# Fitting a nanobody to a mixed hydrophobic and acidic surface

A surface that mixes aromatic and aliphatic side chains with carboxylates sets a binder two tasks: cover the nonpolar patches, and leave each charge either solvated or paired. Here the surface lies on the strands and nearby loops of a chromo domain-containing protein from Gemmatimonadota, and the binder is a nanobody. All structures and binding effects are computed and await experimental testing.

Target: MKDATLGGYIREHERPPAFEGRDGDSYTVEIITELSDEGTWCAYLFFLRWEGDEPIGHVESEYLVEAATEAAVRAEVGKLTLHEVRRVLDGLVSG

Starting nanobody: QVQLVESGGGLVQPGRSLRLSCAASGYTGGFPLMAWYRQAPGKQRELVASITKGGSTYYADSVKGRFTISRDNGKNTVYLQMNSLKPEDTAVYYCNVDLGDYWGQGTQVTVSS

Here is the predicted structure of the unmutated complex.
Amino acid sequence: MKDATLGGYIREHERPPAFEGRDGDSYTVEIITELSDEGTWCAYLFFLRWEGDEPIGHVESEYLVEAATEAAVRAEVGKLTLHEVRRVLDGLVSG
Amino acid sequence: QVQLVESGGGLVQPGRSLRLSCAASGYTGGFPLMAWYRQAPGKQRELVASITKGGSTYYADSVKGRFTISRDNGKNTVYLQMNSLKPEDTAVYYCNVDLGDYWGQGTQVTVSS
Repeated sequence: MKDATLGGYIREHERPPAFEGRDGDSYTVEIITELSDEGTWCAYLFFLRWEGDEPIGHVESEYLVEAATEAAVRAEVGKLTLHEVRRVLDGLVSG
Repeated sequence: QVQLVESGGGLVQPGRSLRLSCAASGYTGGFPLMAWYRQAPGKQRELVASITKGGSTYYADSVKGRFTISRDNGKNTVYLQMNSLKPEDTAVYYCNVDLGDYWGQGTQVTVSS
């Protein structure tokens, strides 16, 4: 069985995937893209922490990808499998 | 210091629409999370909708399909388009940024015949 990618999940479900972090809390993830002062695009993962239906916090990865266009960096981060995204989350919340 | 200015509230008939705006100042980066809450008299403040810096949205079940949250990251402004308003939407609406530390004065929405 092939792992779904972050980009594929978002396209199919039109909503962010959700994870239980190693800390036991629920998180949703999205790709954030930013234009640098140098004119290149950067992308990273943004995880929103939930308690029930209420957002209670957030964590962010470092920049994962840099490229000439917003579409390119979004597409490249979107190639991460959901398993790989979970590993990023677990690394951020392990302290 | 962050300051929040809400606007767009008013008195409207059921079935009509309003658009709320909230401009945040005193911060030069984009807020990771912007949200609208509401509080009716005698009730606790409740989350209505939220939107992340990347544009992902959440809506309370009571407003899904009727309300739309959006944001303009360049202006640090969040909007709430409220369609098909009902009397139970009557409340003071507050914007909030970055999970609760920054609140505006609120804007009254009253839906009544």

Numbering is sequential along each chain, not by an antibody scheme. Mutations are always in the binder, and the residues they contact are the target's. Each candidate is compared with the reference, the best design so far.

## Pro32Asn, Gly54Leu, Ser56Gly and Leu99Met

Pro32 in CDR1 rests on the target's Phe46 and His58. In CDR2, Ser56 and the Gly54 backbone hydrogen-bond to Glu30, while Leu99 in CDR3 covers Pro55, Ile56 and Gly57. These mutations likely make a looser binder. No reliable pose emerges, possibly because both Glu30 partners change at once.

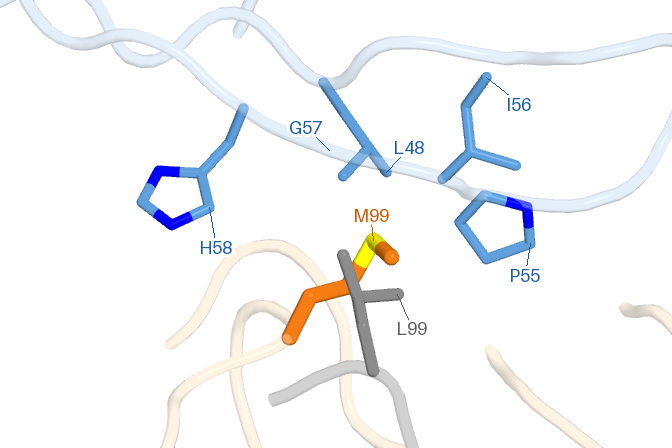
Leu99Met near the target's Pro55, Ile56 and Gly57, with the old side chain gray, the new one orange and target residues blue. Only one of the repeated predictions is pictured each time, with dashes for its possible hydrogen bonds; the text follows the consensus of the predictions, so the two can differ.

## Pro32Ala, Leu33Tyr, Thr52Asn and Asp98Tyr

Beside Pro32, Leu33 contacts the target's Leu48 and Pro55. Thr52 hydrogen-bonds to Glu30 and touches Phe46, and Asp98 hydrogen-bonds to His58. This set shifts predicted binding unfavorably. The placement is uncertain, though the two tyrosines may crowd the interface.

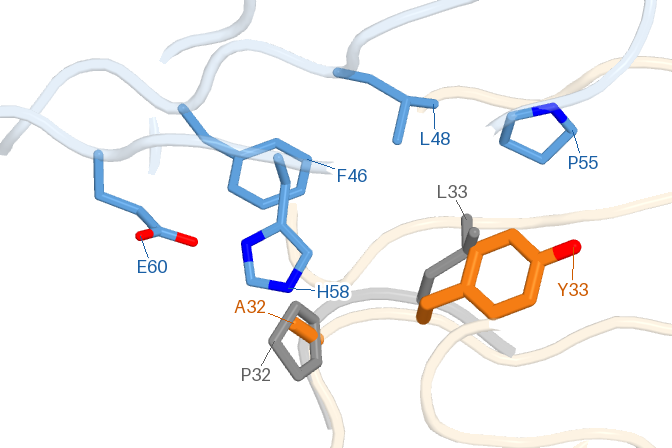
Leu33Tyr and Pro32Ala, overlaid on the reference pose, near the target's Phe46, Leu48 and Pro55.

## Ser50Asp and Tyr58Lys

Ser50 grazes the target's Trp50, and Tyr58 lies against Trp50 and Asp53. The change seems to hurt predicted binding. There is no dependable pose, but a new carboxylate near this acidic loop could be costly.

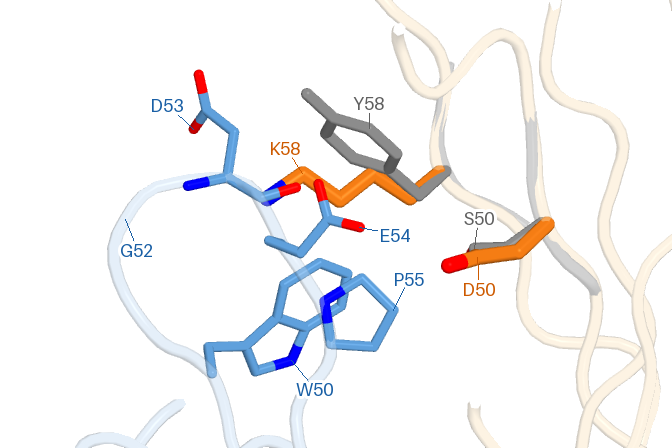
Tyr58Lys and Ser50Asp, overlaid on the reference pose, near the target's Trp50 and Asp53.

## Lys53Val, Ser56Leu, Tyr58Lys and Asp98Asn

Lys53 forms a salt bridge with the target's Glu34, Ser56 bonds to Glu30, Tyr58 contacts Trp50 and Asp53, and Asp98 bonds to His58. Computed binding is stronger, and this candidate becomes the reference.

Val53 gives up the salt bridge and leans on Glu30, Leu56 reaches Pro16 and Thr28, and Asn98 makes a backbone hydrogen bond with His58. Lys58 still lies on Trp50 while pairing with Asp53, as does the binder's Lys64. Lysine plausibly suits this spot because its methylenes can cover a ring while its amine meets an acid, although no single mutation can take the credit.

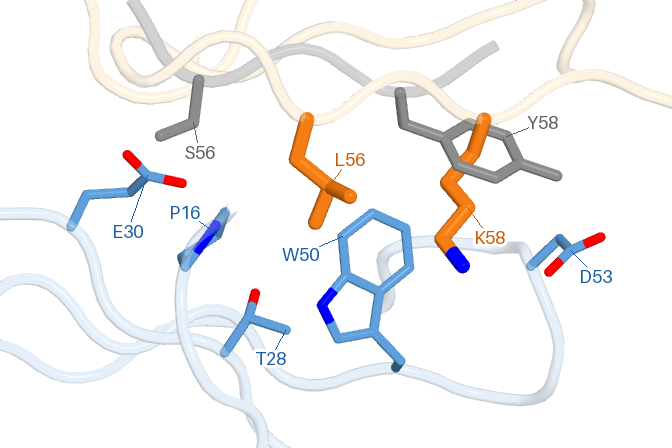
Tyr58Lys and Ser56Leu among the target's Pro16, Thr28, Trp50 and Asp53.

## Gly29Arg and Ser50Asn

Gly29 only brushes the target's Glu34, and Ser50 brushes Trp50 and Pro55. Binding is expected to fall sharply. No credible pose results, so the contacts offer no explanation.

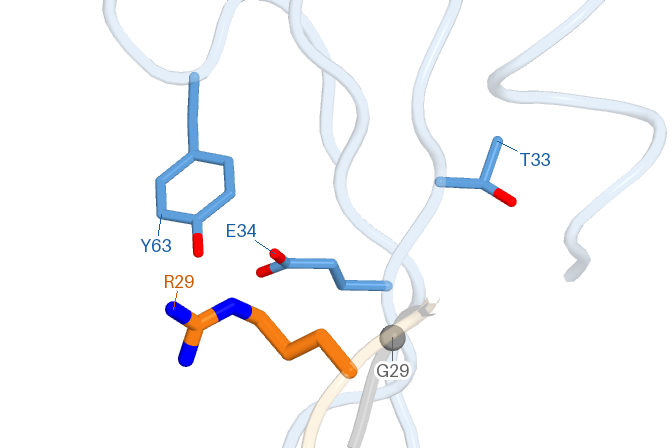
Gly29Arg near the target's Thr33 and Glu34.

## Gly29Asp and Asn98Pro

Gly29 sits near the target's Glu34, and Asn98 holds the backbone bond with His58. The pair likely makes a much looser binder. The pose is unresolved, but proline lacks an amide hydrogen and restricts the backbone, which could disrupt that bond.

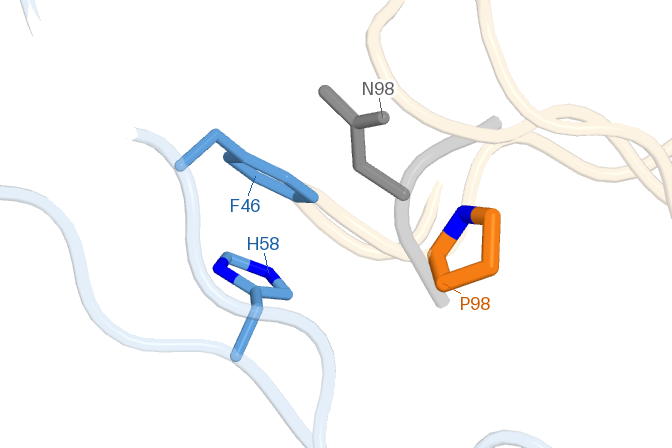
Asn98Pro, overlaid on the reference pose, near the target's Phe46 and His58.

## Gly54Ala, Leu56His, Lys58Arg and Asn98Arg

These positions engage the target's Glu30, Pro16 and Thr28, Trp50 and Asp53, and His58, respectively. Modelled binding shifts unfavorably. With four contact residues altered and no trustworthy pose, the cause cannot be assigned.

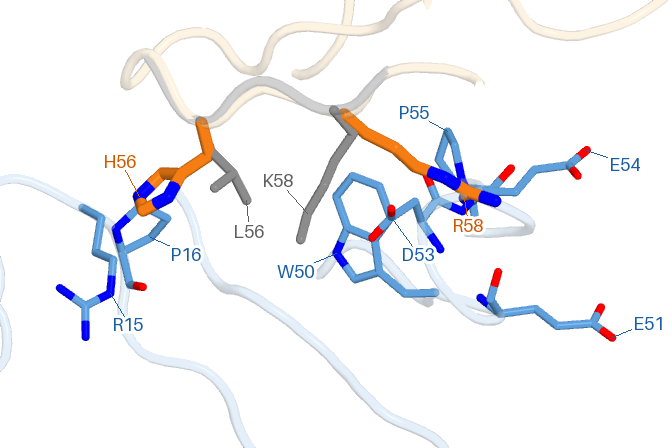
Lys58Arg and Leu56His, overlaid on the reference pose, near the target's Pro16, Trp50 and Asp53.

## Gly30Ser and Phe31Ile

Neither CDR1 residue has a steady contact with the target. The change seems to help predicted binding, and both mutations enter the reference. Ser30 just reaches the target's Ile32 and Thr33, while Ile31 still has no steady partner. Such slight contact explains little, so the benefit may lie in loop conformation.

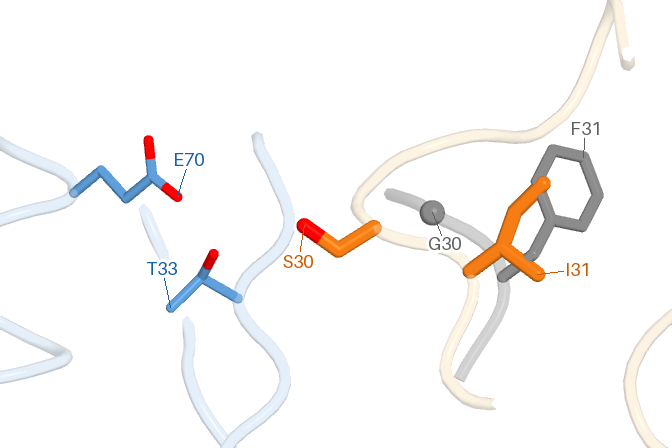
Gly30Ser and Phe31Ile with the target's Thr33 and Glu70.

## Thr52Val and Leu99Val

Thr52 rests on and hydrogen-bonds to the target's Glu30, and Leu99 spans Pro55 through His58. Computed binding is on par with the reference, which stays. Val52 keeps the packing without the bond, Val99 releases His58, and the binder's Asp101 bonds to that histidine. These shifts may offset one another.

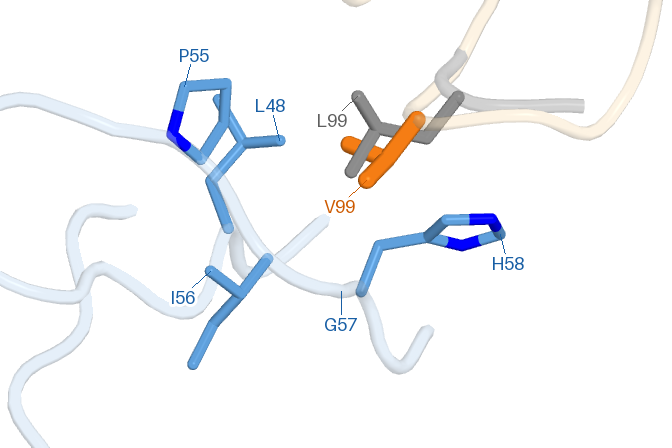
Leu99Val along the target's Pro55 to His58.

## Pro32Ala, Gly54Val, Lys58Arg and Asn98Arg

Pro32 now contacts the target's Ile32 and Phe46. Gly54 bonds to Glu30, Lys58 pairs with Asp53, and Asn98 engages Phe46 and His58. Binding is expected to drop steeply. No pose is convincing, though a branched residue may fit poorly where a glycine backbone approaches Glu30.

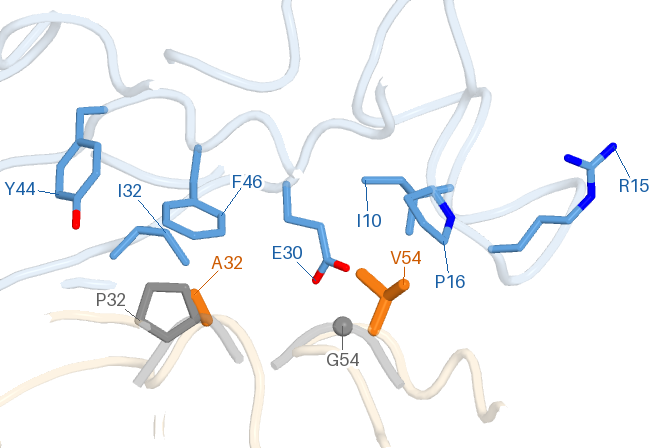
Gly54Val and Pro32Ala near the target's Glu30, Ile32 and Phe46.

## Thr28Tyr and Gly54Asn

Thr28 skims the target's Glu34, and Gly54 supplies its backbone bond to Glu30. This likely makes a far looser binder, without a settled pose. Every Gly54 replacement so far accompanies a loss, suggesting a need for glycine's small size or flexibility, although none is tested alone.

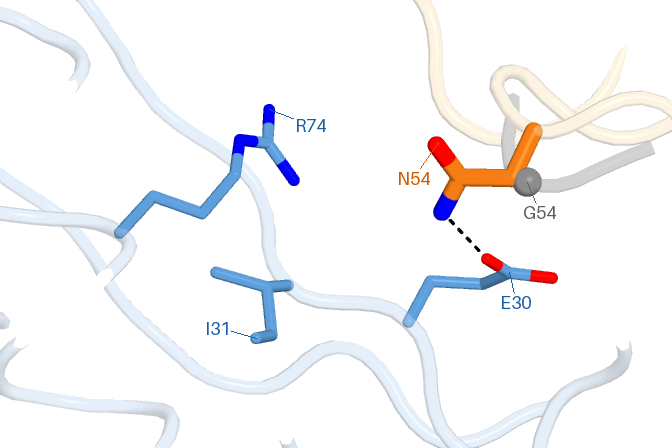
Gly54Asn near the target's Glu30 and Ile31.

## Pro32Val and Leu99Ile

Pro32 sits on the target's Ile32 and Phe46, and Leu99 runs along Pro55 to His58. Predicted binding shifts favorably, and this candidate becomes the reference.

Val32 keeps both partners and adds Glu30, while Ile99 covers Pro55, Ile56 and Gly57. The binder's Ser30 gains a hydrogen bond to Glu34. Replacing proline may let CDR1 settle closer, but the two mutations' contributions are not separated.

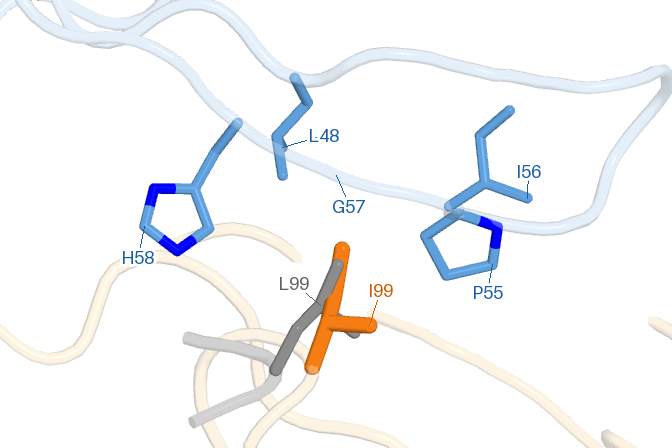
Leu99Ile near the target's Leu48, Pro55, Ile56 and Gly57.

## Tyr59Phe and Asn98Glu

Tyr59 lightly touches the target's Asp53, and Asn98 bonds to His58. The change seems to hurt modelled binding badly. Phe59 keeps the light contact, but Glu98 merely grazes Phe46 and His58, and the binder's Ser30 loses Glu34. The missing hydrogen bonds are the likeliest cause.

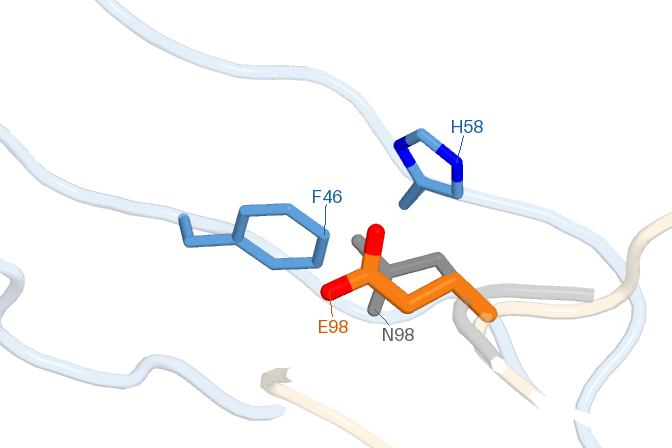
Asn98Glu beside the target's Phe46 and His58.

## Asn98His and Ile99Leu

Asn98 bonds to the target's His58, and Ile99 covers Pro55 to Gly57. Computed binding is much weaker. Leu99 retains those contacts, but His98 lies against Phe46 and His58 without the backbone bond. The nanobody shifts, and its Thr52 and Ser30 lose Glu30 and Glu34. New contacts with Trp50 and an Asp101 bond to His58 apparently cannot compensate.

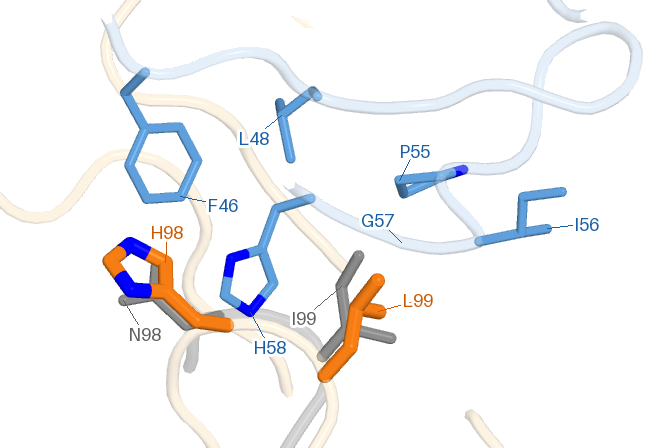
Ile99Leu and Asn98His near the target's Phe46, Pro55 and His58.

## Leu56Phe and Asn98Val

Leu56 rests on the target's Pro16 and Thr28, and Asn98 bonds to His58. Binding is expected to decrease greatly. Phe56 trades Thr28 for Arg15, and Val98 moves onto Pro55, which Ile99 leaves. The bonds to His58 and Glu34 disappear, suggesting that added hydrophobicity does not replace them.

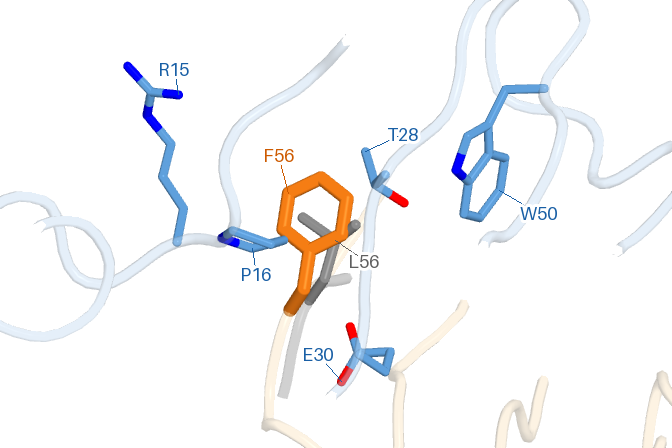
Leu56Phe near the target's Arg15, Pro16 and Thr28.

## Val32Met and Lys58Met

Val32 contacts the target's Glu30, Ile32 and Phe46, and Lys58 engages Trp50 and Asp53. These mutations likely give a much looser binder. Met58 keeps Trp50 but cannot form the salt bridge, while the longer Met32 reaches Tyr44, Phe46 and Glu60. The binder's Ser30 and Gly54 also lose their hydrogen bonds, so both charge and fit probably suffer.

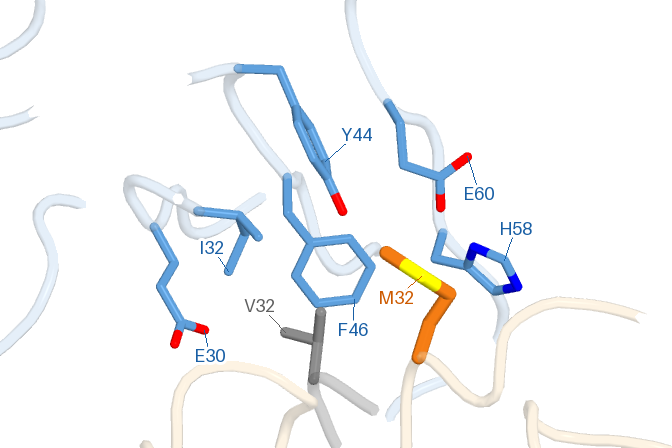
Val32Met among the target's Ile32, Tyr44, Phe46 and Glu60.

## Leu33Trp, Val53His, Gly54Glu and Asn98Phe

Leu33 contacts the target's Leu48 and Pro55, Val53 grazes Glu30 and Ile32, and Gly54 and Asn98 bond to Glu30 and His58. Predicted binding shifts very unfavorably. No pose can be trusted, but added bulk and an acid beside Glu30 are plausible liabilities.

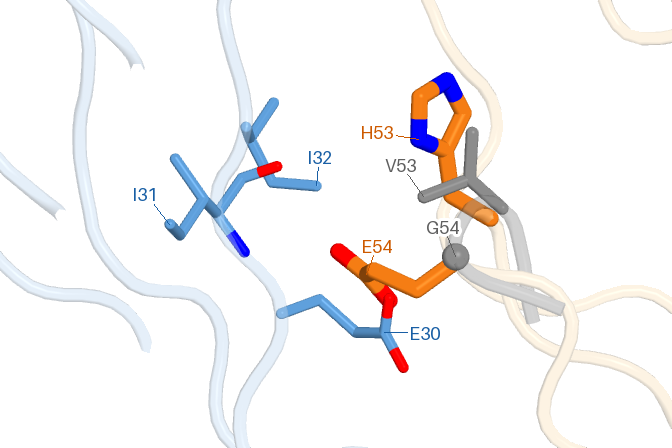
Gly54Glu and Val53His, overlaid on the reference pose, near the target's Glu30 and Ile32.

## Ser30Tyr, Leu33Glu, Thr52Met and Tyr59His

Ser30 and Thr52 bond to the target's Glu34 and Glu30, Leu33 covers Leu48 and Pro55, and Tyr59 brushes Asp53. The change seems to hurt computed binding severely, leaving the placement uncertain. Losing two small hydroxyl side chains and putting a charge on a nonpolar patch could both contribute.

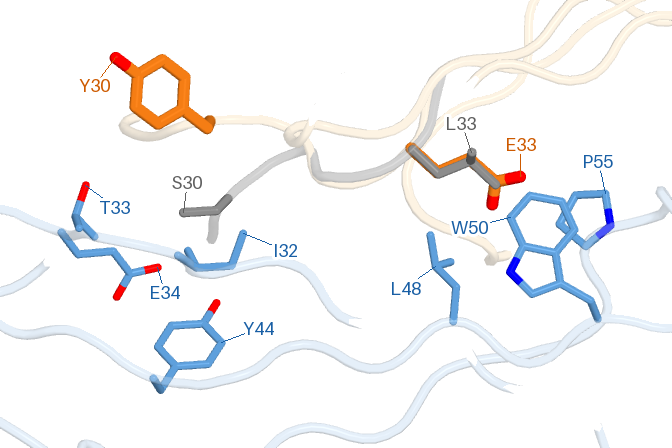
Ser30Tyr and Leu33Glu, overlaid on the reference pose, near the target's Glu34, Leu48 and Pro55.

## Val32Pro, Leu56Gly, Lys58Tyr and Ile99Leu

Val32 sits by the target's Glu30, Ile32 and Phe46, Leu56 by Pro16 and Thr28, Lys58 by Trp50 and Asp53, and Ile99 by Pro55 to Gly57. Modelled binding is far weaker. Pro32 and Leu99 keep most contacts, but Gly56 has no steady partner and Tyr58 lies along Asp53 to Pro55 without a salt bridge. The pose shifts and the Ser30 and Gly54 bonds break, consistent with a loss of anchoring by CDR2.

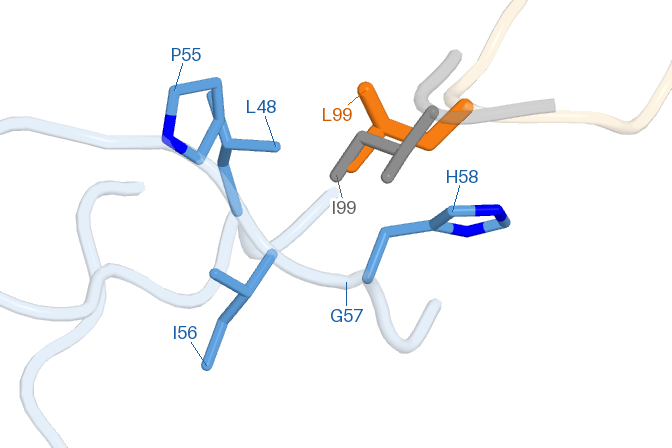
Ile99Leu beside the target's Pro55, Ile56 and Gly57.

## The resulting design

The best design overall carries Gly30Ser, Phe31Ile, Pro32Val, Lys53Val, Ser56Leu, Tyr58Lys, Asp98Asn and Leu99Ile. It is predicted to bind far better than the starting nanobody, with a confidently modelled interface.

Final sequence: QVQLVESGGGLVQPGRSLRLSCAASGYTGSIVLMAWYRQAPGKQRELVASITVGGLTKYADSVKGRFTISRDNGKNTVYLQMNSLKPEDTAVYYCNVNIGDYWGQGTQVTVSS

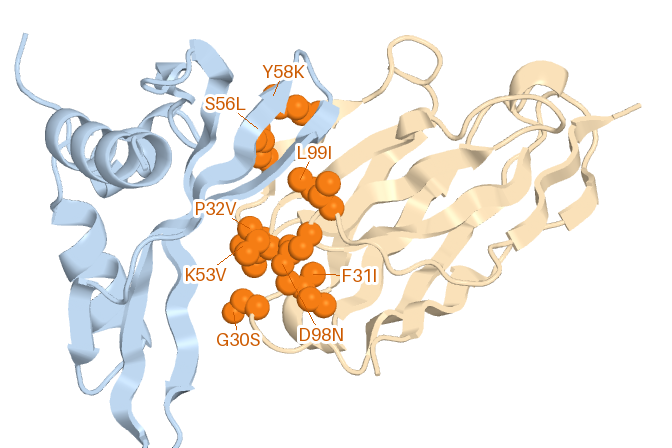
The final complex, with the target pale blue, the binder pale orange and side chains that differ from the start as orange spheres.

## What this target wants

The predictions favor medium-sized aliphatic residues over the nonpolar patches: the binder's Val32 on the target's Ile32 and Phe46, Leu33 on Leu48 and Pro55, Leu56 on Pro16 and Thr28, and Ile99 along Pro55 to Gly57. Framework Leu47 adds contact with Glu54 and Pro55.

They also favor specific polar partners: the binder's Lys58 across the target's Trp50 to Asp53, Asn98 at His58, Ser30 at Glu34, and Gly54 and Thr52 at Glu30. The Thr52 hydroxyl may be dispensable, since a valine-containing candidate holds level.

They argue against replacing the binder's Gly29, Gly54 or Asn98, removing the charge at 58, enlarging 32 or 33, and adding acids near the target's carboxylates. Because every candidate combines mutations, these preferences for single positions remain inferences.